Engineering a nanobody against the toxin ParE1

ParE1 from Planktotalea frisia belongs to the ParE family of bacterial toxin-antitoxin proteins. The site addressed here is a mostly helical surface with a strand along one edge. Hydrophobic side chains run through it, bordered by both acidic and basic residues.

The target sequence, which may be one domain of the protein, is: MSSFFVSDAASLRINEIYRCTRKTWGDPQARKYILGLFDLFDQLARRERPWRVIPAEFGVQGYFTQYEKHFLFWRKRKDGGISILSILAQNMDVANHLSSDAK

The starting nanobody is: QVQLQESGGGSVQAGGSLTLSCAASGYTSRIVEMGWFRQAPGKENEGVAAIFRTVGIATYADSVKGRFTISRDNAKDTVYLRMNSLKPEDTAIYYCASRLYGNRDPDGWDYWGQGTQVTVSS

Co-folded model of the target and the binder:
């Protein structure tokens, strides 16, 4: 069964996204954003959404996918599922934050 | 395809505590979120708390914030509602609900339990 797993670093990032979205846009919008994010995780685990290879200069092997205002970083697992490595806002220093999250 | 079984309801005096449990069975790998709702006699169904299965983000109705805590045990496919500082206004049938991947309606829920009665007396 294809599935996804969320790393500790990614989990913390998701919690921050929820909190910030709720503060700025309210509870309904924050819930909508998070539900869409989890649907994307499920779709990627089933290979039903497009992805790109993480550029080599970031020093982390894996893939990324855009979701709204964020980049989602992930790897394939041996069991056929995926691991969610990090979720970073598109204007963040991806190289620095991604290598730290992927440890 | 998902079955939900609540337990832990009962009677308690105001100021007391109860913990409700909801065990999910069936195709539980498709569950993205579980939550608790309540319905008092003559009132509309009201969301109480919900938690995402994967990352544990919890949401609460304002009326219970600070008094109730939702938690999960993914190994047992079970969620809990710890209810502290109970008030007579908390008297209701409490329902467990689950949401599957693909359900984008923030207020939509796919499967429901049979409910468990919570009664808070003065």

Residues are numbered sequentially along each chain, not by an antibody scheme. All structures and effects described here are computed predictions, and no binding has been measured. Every mutation is in the binder, and each candidate is compared with the parent sequence, the best design up to that point.

The first candidate carries I57T and T59I in CDR2. Ile57 lies against target Ile14, Asn15 and Tyr18, while Thr59 touches Tyr18. The pair is inferior by the score and is discarded. Both new residues meet Tyr18, and Thr57 hydrogen-bonds to Asn15 but no longer reaches Ile14. The polar bond may not repay the lost hydrophobic contact.

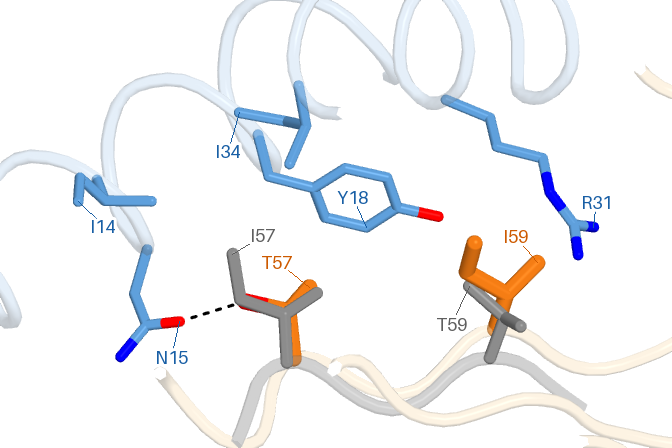
I57T and T59I near target Ile14, Asn15 and Tyr18, with old side chains in gray, new ones in orange and target residues in blue. These views use one predicted model apiece and draw its polar contacts as dashes; the text counts only contacts that most of the models share.

The next combines T59S with P106I in CDR3. Thr59 rests on target Tyr18, and the backbone of Pro106 hydrogen-bonds to target Arg31. This candidate is superior by the score and becomes the parent sequence. Ser59 only grazes Tyr18 and Arg31, while Ile106 trades the hydrogen bond for packing against Arg31. The long arginine side chain may suit a nonpolar neighbor, though either mutation could be responsible.

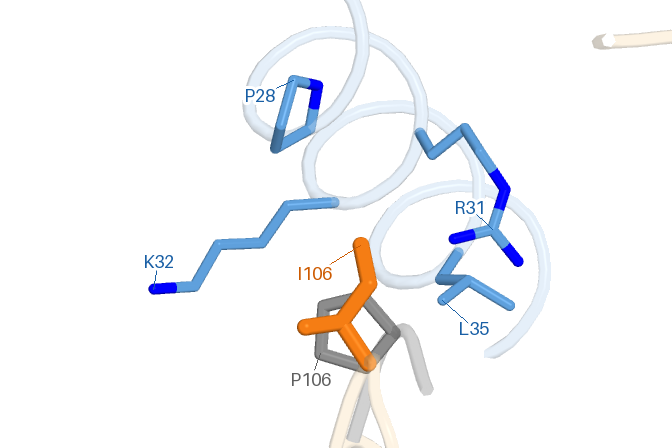
P106I beside target Pro28, Arg31, Lys32 and Leu35.

F52L and I106H are then introduced together. Phe52 of CDR2 covers target Ile34, Leu35 and Phe38, and Ile106 leans on target Arg31. The combination is predicted to be strongly deleterious. No reliable complex emerges, so new contacts cannot be assigned, although a smaller side chain at 52 and a more polar one at 106 could both weaken packing.

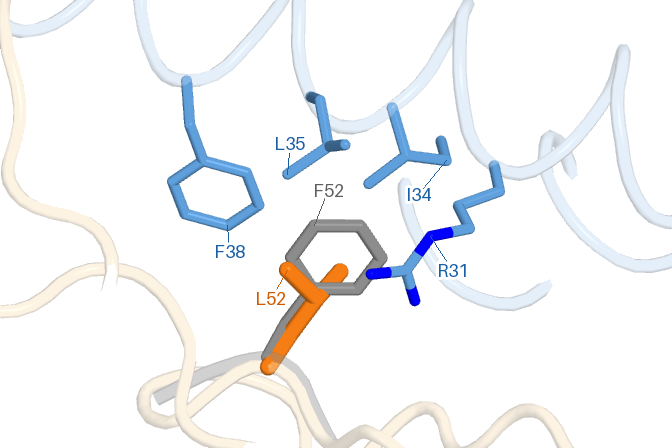
F52L facing target Arg31, Ile34, Leu35 and Phe38.

S59V alters a serine that scarcely reaches target Tyr18 and Arg31. The change is predicted to be neutral, and serine stays. Val59 does pack against Tyr18, with small contact shifts elsewhere, suggesting that extra contact at this edge is worth little.

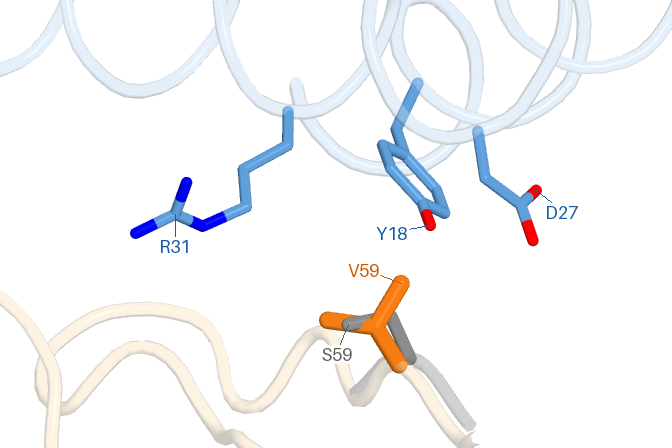
S59V near target Tyr18, Asp27 and Arg31.

Another candidate pairs T54I in CDR2 with Y101P in CDR3. Thr54 touches target Phe4, Val6 and Phe38, and Tyr101 spans target Phe4, Phe38 and Asp42. By the score it is level with the parent sequence, which is retained. Ile54 keeps the threonine's partners, whereas Pro101 reaches only Asp42. A gain at one position might be masking a loss at the other.

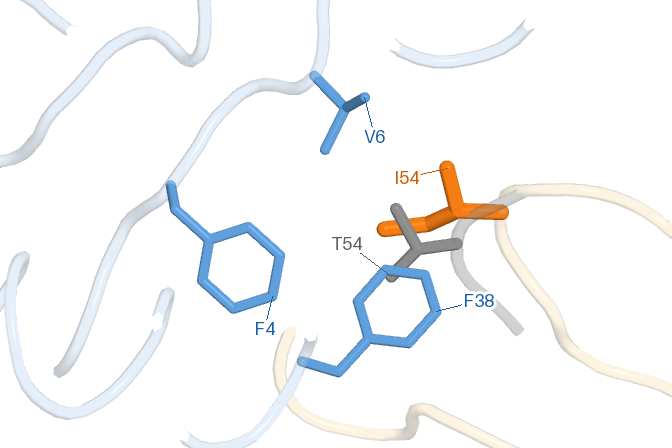
T54I among target Phe4, Val6 and Phe38.

G102R adds a side chain to a CDR3 glycine whose backbone hydrogen-bonds to target Asp39. The mutation is predicted to be deleterious. The hydrogen bond disappears and Arg102 lies close to target Arg46, so repulsion between positive charges probably compounds the loss.

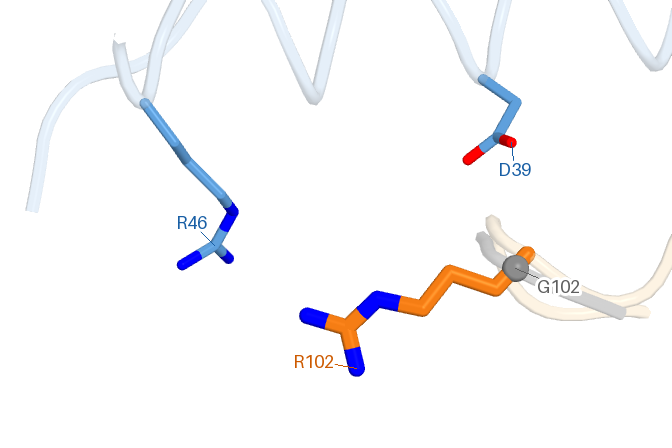
G102R with target Asp39 and Arg46.

T54Y places an aromatic ring where threonine meets target Phe4, Val6 and Phe38. The candidate is far inferior by the score. The binder no longer docks with confidence, plausibly because tyrosine is too bulky for this space.

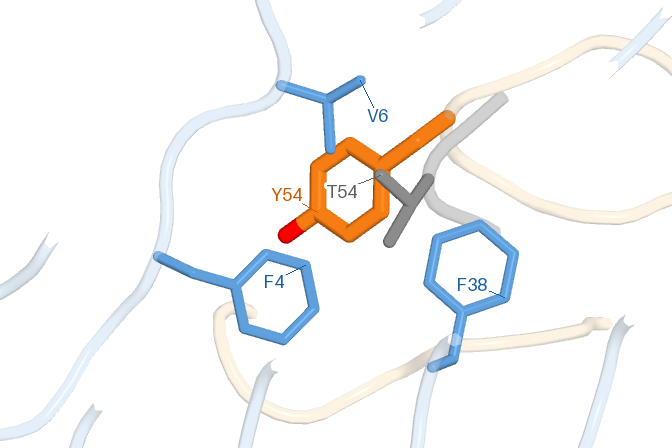
T54Y beside target Phe4, Val6 and Phe38.

G102Y and I106D both fall in CDR3, where Gly102 bonds to target Asp39 and Ile106 packs against target Arg31. Together they are predicted to be severely deleterious, and the model finds no dependable binding arrangement. The loop may need the compactness of glycine, a nonpolar residue at 106, or both. An acid placed near Arg31 is evidently no guarantee of improvement.

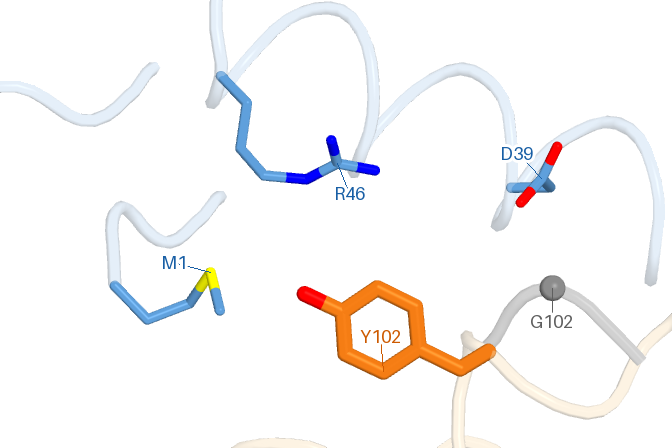
G102Y near target Met1, Asp39 and Arg46.

R30K in CDR1 comes with V55A in CDR2. Arg30 forms a salt bridge with target Asp42 while lying near target Arg46, and Val55 contacts target Ile14 and Phe38. The predicted effect is neutral, and neither is kept. Lys30 loses the bridge but remains near Arg46. Ala55 keeps Ile14, gives up Phe38 and gains a backbone hydrogen bond to target Asn15, which may offset the losses.

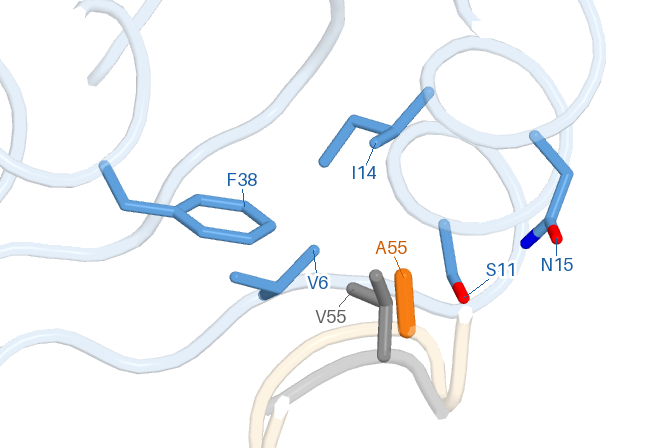
V55A near target Ile14, Asn15 and Phe38.

R53P changes a CDR2 residue with no persistent target contact. It is predicted to be beneficial and enters the parent sequence. Pro53 makes no steady contact either, but binder Val32 now touches target Leu35, and Ile106 exchanges packing on target Arg31 for a backbone hydrogen bond. Because proline restricts the backbone, it may hold CDR2 in a favorable shape.

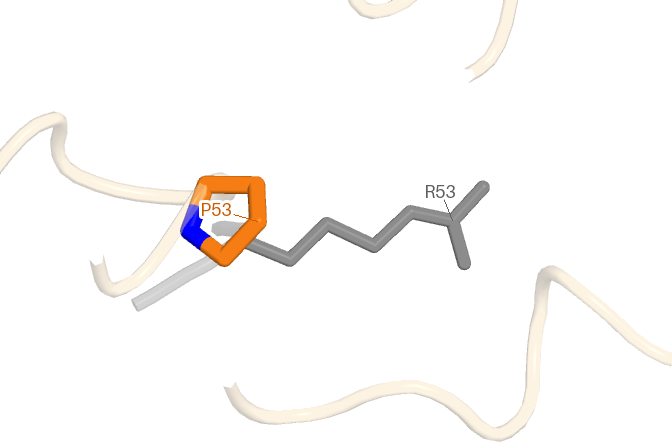
R53P, with no target residue close enough to be drawn.

F52L is now combined with Y101R. In this parent sequence, Phe52 contacts target Ile34 and Leu35, and Tyr101 contacts target Phe4, Phe38 and Asp42. The result is markedly inferior by the score, with no trustworthy model of the complex. Leucine at 52 is common to this and an earlier large drop, but a charge beside the target phenylalanines could also be costly.

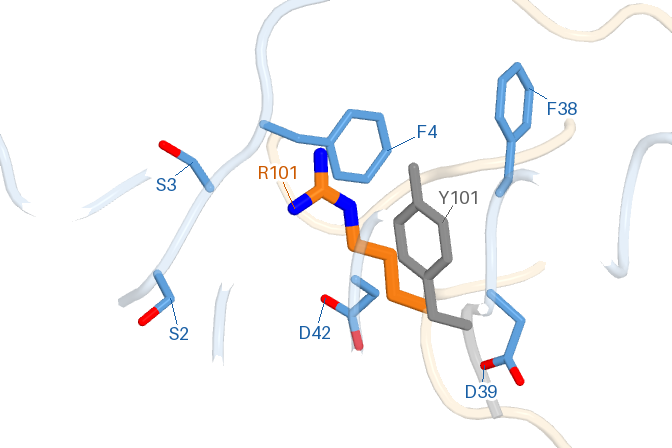
Y101R near target Phe4, Phe38, Asp39 and Asp42.

T54N replaces a threonine that now rests on target Val6 and Phe38. On its own, this mutation is predicted to be highly deleterious. Asn54 retains only Phe38. Its amide lacks threonine's methyl group and probably fits poorly in these hydrophobic surroundings, so polarity appears to matter here as well as size.

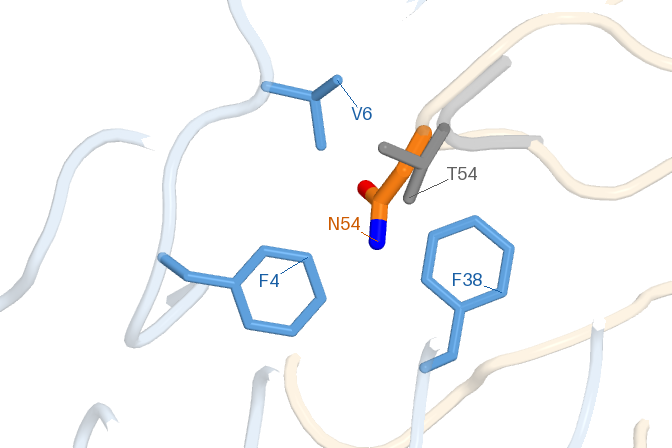
T54N among target Phe4, Val6 and Phe38.

Next come F52Y and I106L. Phe52 lies on target Ile34 and Leu35, while Ile106 touches target Lys32 and bonds through its backbone to target Arg31. The score places this candidate far below the parent sequence. Tyr52 adds a hydrogen bond to Arg31 and contact with target Phe38, and Leu106 keeps its backbone bond but loses Lys32. These contacts do not readily explain so large a decline.

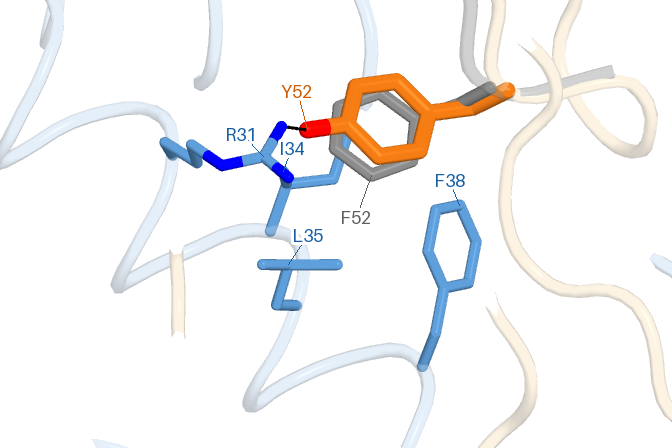
F52Y facing target Arg31, Ile34, Leu35 and Phe38.

T54I is next paired with R99Y in CDR3. Thr54 contacts target Val6 and Phe38, and Arg99 packs on target Leu35 close to the positive charge of target Arg31. The pair proves superior by the score, and both are carried forward. Ile54 extends to target Phe4, Tyr99 keeps Leu35 without the repulsion, and Ile106 now reaches Leu35 too. Better hydrophobic coverage and charge relief may both contribute.

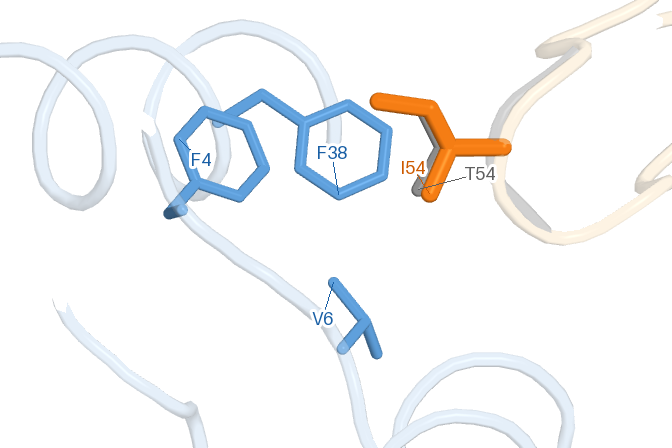
T54I with target Phe4, Val6 and Phe38.

Y101L and I106F follow. Tyr101 sits against target Phe4, Phe38 and Asp42, while Ile106 packs on target Lys32 and Leu35 and hydrogen-bonds to target Arg31. The prediction is that they are beneficial, making this the new parent sequence. Both replacements keep the same partners. Leucine may fit the phenylalanines more snugly, or the ring at 106 may cover more surface, but the contacts do not decide between these explanations.

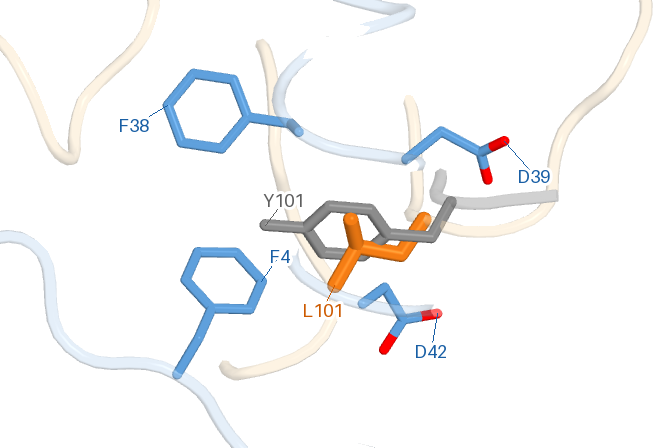
Y101L near target Phe4, Phe38, Asp39 and Asp42.

F52M and A58V alter CDR2, where Phe52 touches target Ile34 and Leu35 and Ala58 merely brushes target Tyr18. The candidate is predicted to be neutral and is not adopted. Met52 keeps both partners and also reaches target Arg31 and Phe38, while Val58 stays peripheral. Flexible methionine seems able to stand in for the aromatic ring.

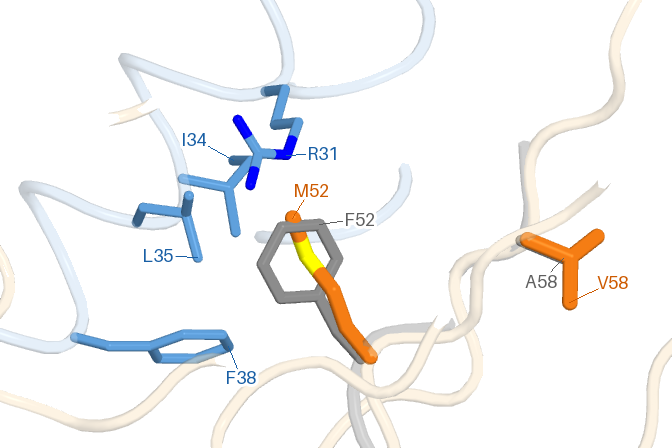
F52M and A58V, with target Arg31, Ile34, Leu35 and Phe38.

E33D in CDR1 and I54V each remove one carbon. Glu33 both packs against and forms a salt bridge with target Arg31, and Ile54 contacts target Phe4, Val6 and Phe38. This candidate is much inferior by the score. Asp33 preserves the bridge but not the packing, Val54 falls short of Phe4, and binder Val55 loses a backbone bond to target Asn15. Reach appears to matter at one or both positions.

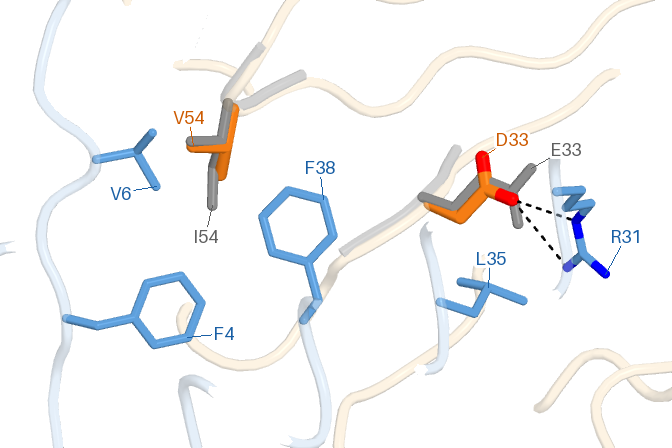
I54V and E33D, with target Phe4, Val6, Arg31 and Phe38.

Y99R and F106S replace aromatic residues in CDR3. Tyr99 touches target Leu35, and Phe106 covers target Lys32 and Leu35 while bonding to target Arg31. The pair is predicted to be deleterious. Arg99 keeps Leu35 but brings positive charge back beside Arg31, Ser106 retains only the backbone bond, and Glu33 stops packing on Arg31. Repulsion and lost packing are both plausible causes.

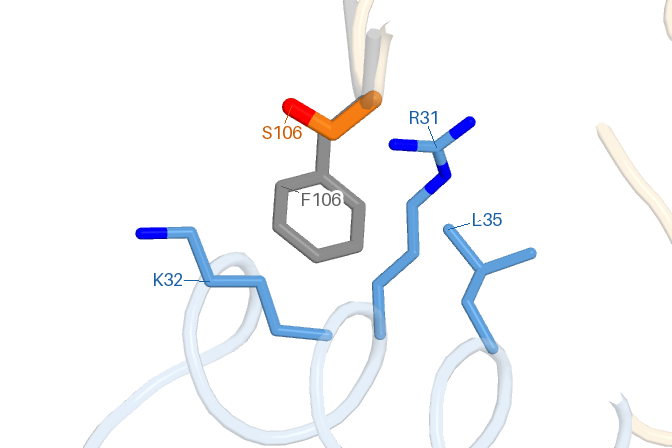
F106S beside target Arg31, Lys32 and Leu35.

I54V is also tried with L101W. Ile54 and Leu101 share target Phe4 and Phe38, with Ile54 also touching target Val6 and Leu101 target Asp42. A strongly deleterious effect is predicted. Val54 again misses Phe4, and Trp101 loses Phe38 despite its size. The recurrence points toward I54V, although that mutation is never tested alone.

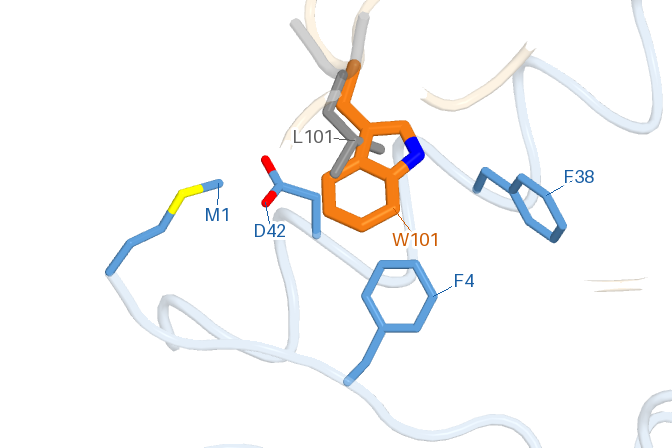
L101W near target Met1, Phe4, Phe38 and Asp42.

The best design overall therefore carries R53P, T54I, T59S, R99Y, Y101L and P106F. It is far superior to the starting nanobody by the score, and its interface is predicted with confidence.

Its sequence is: QVQLQESGGGSVQAGGSLTLSCAASGYTSRIVEMGWFRQAPGKENEGVAAIFPIVGIASYADSVKGRFTISRDNAKDTVYLRMNSLKPEDTAIYYCASYLLGNRDFDGWDYWGQGTQVTVSS

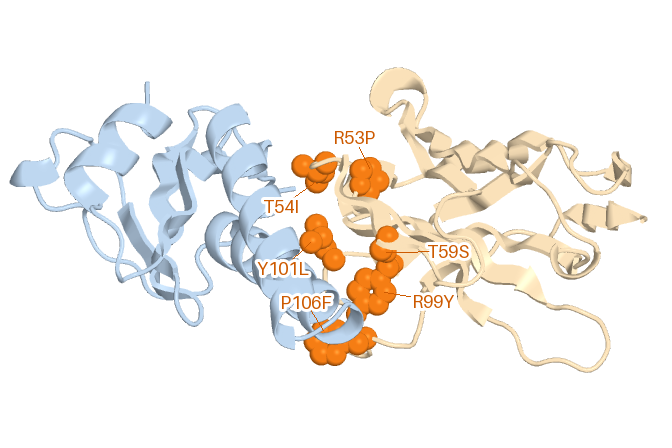
The final complex, with the target in pale blue, the binder in pale orange and side chains that differ from the start as orange spheres.

For this target, the predictions favor closely fitted hydrophobic side chains. Target Phe4, Val6 and Phe38 are best met by isoleucine at binder position 54, with leucine alongside at 101. Target Ile34 and Leu35 suit phenylalanine at 52, or perhaps methionine, while uncharged aromatic residues at 99 and 106 add coverage of Leu35. Binder Val55 and Ile57 cover target Ile14 and Asn15, and proline at 53 seems to help indirectly. At the rim, binder Glu33 pairs with target Arg31 and binder Arg30 with target Asp42, although the latter bridge appears dispensable.

The predictions disfavor tyrosine or asparagine at 54 and arginine in place of Gly102, near target Arg46. With less certainty, because these changes come in pairs, they also disfavor valine at 54, leucine or tyrosine at 52, arginine at 99 and polar residues at 106. Throughout, a side chain of the right size and polarity appears to count for more than an added hydrogen bond.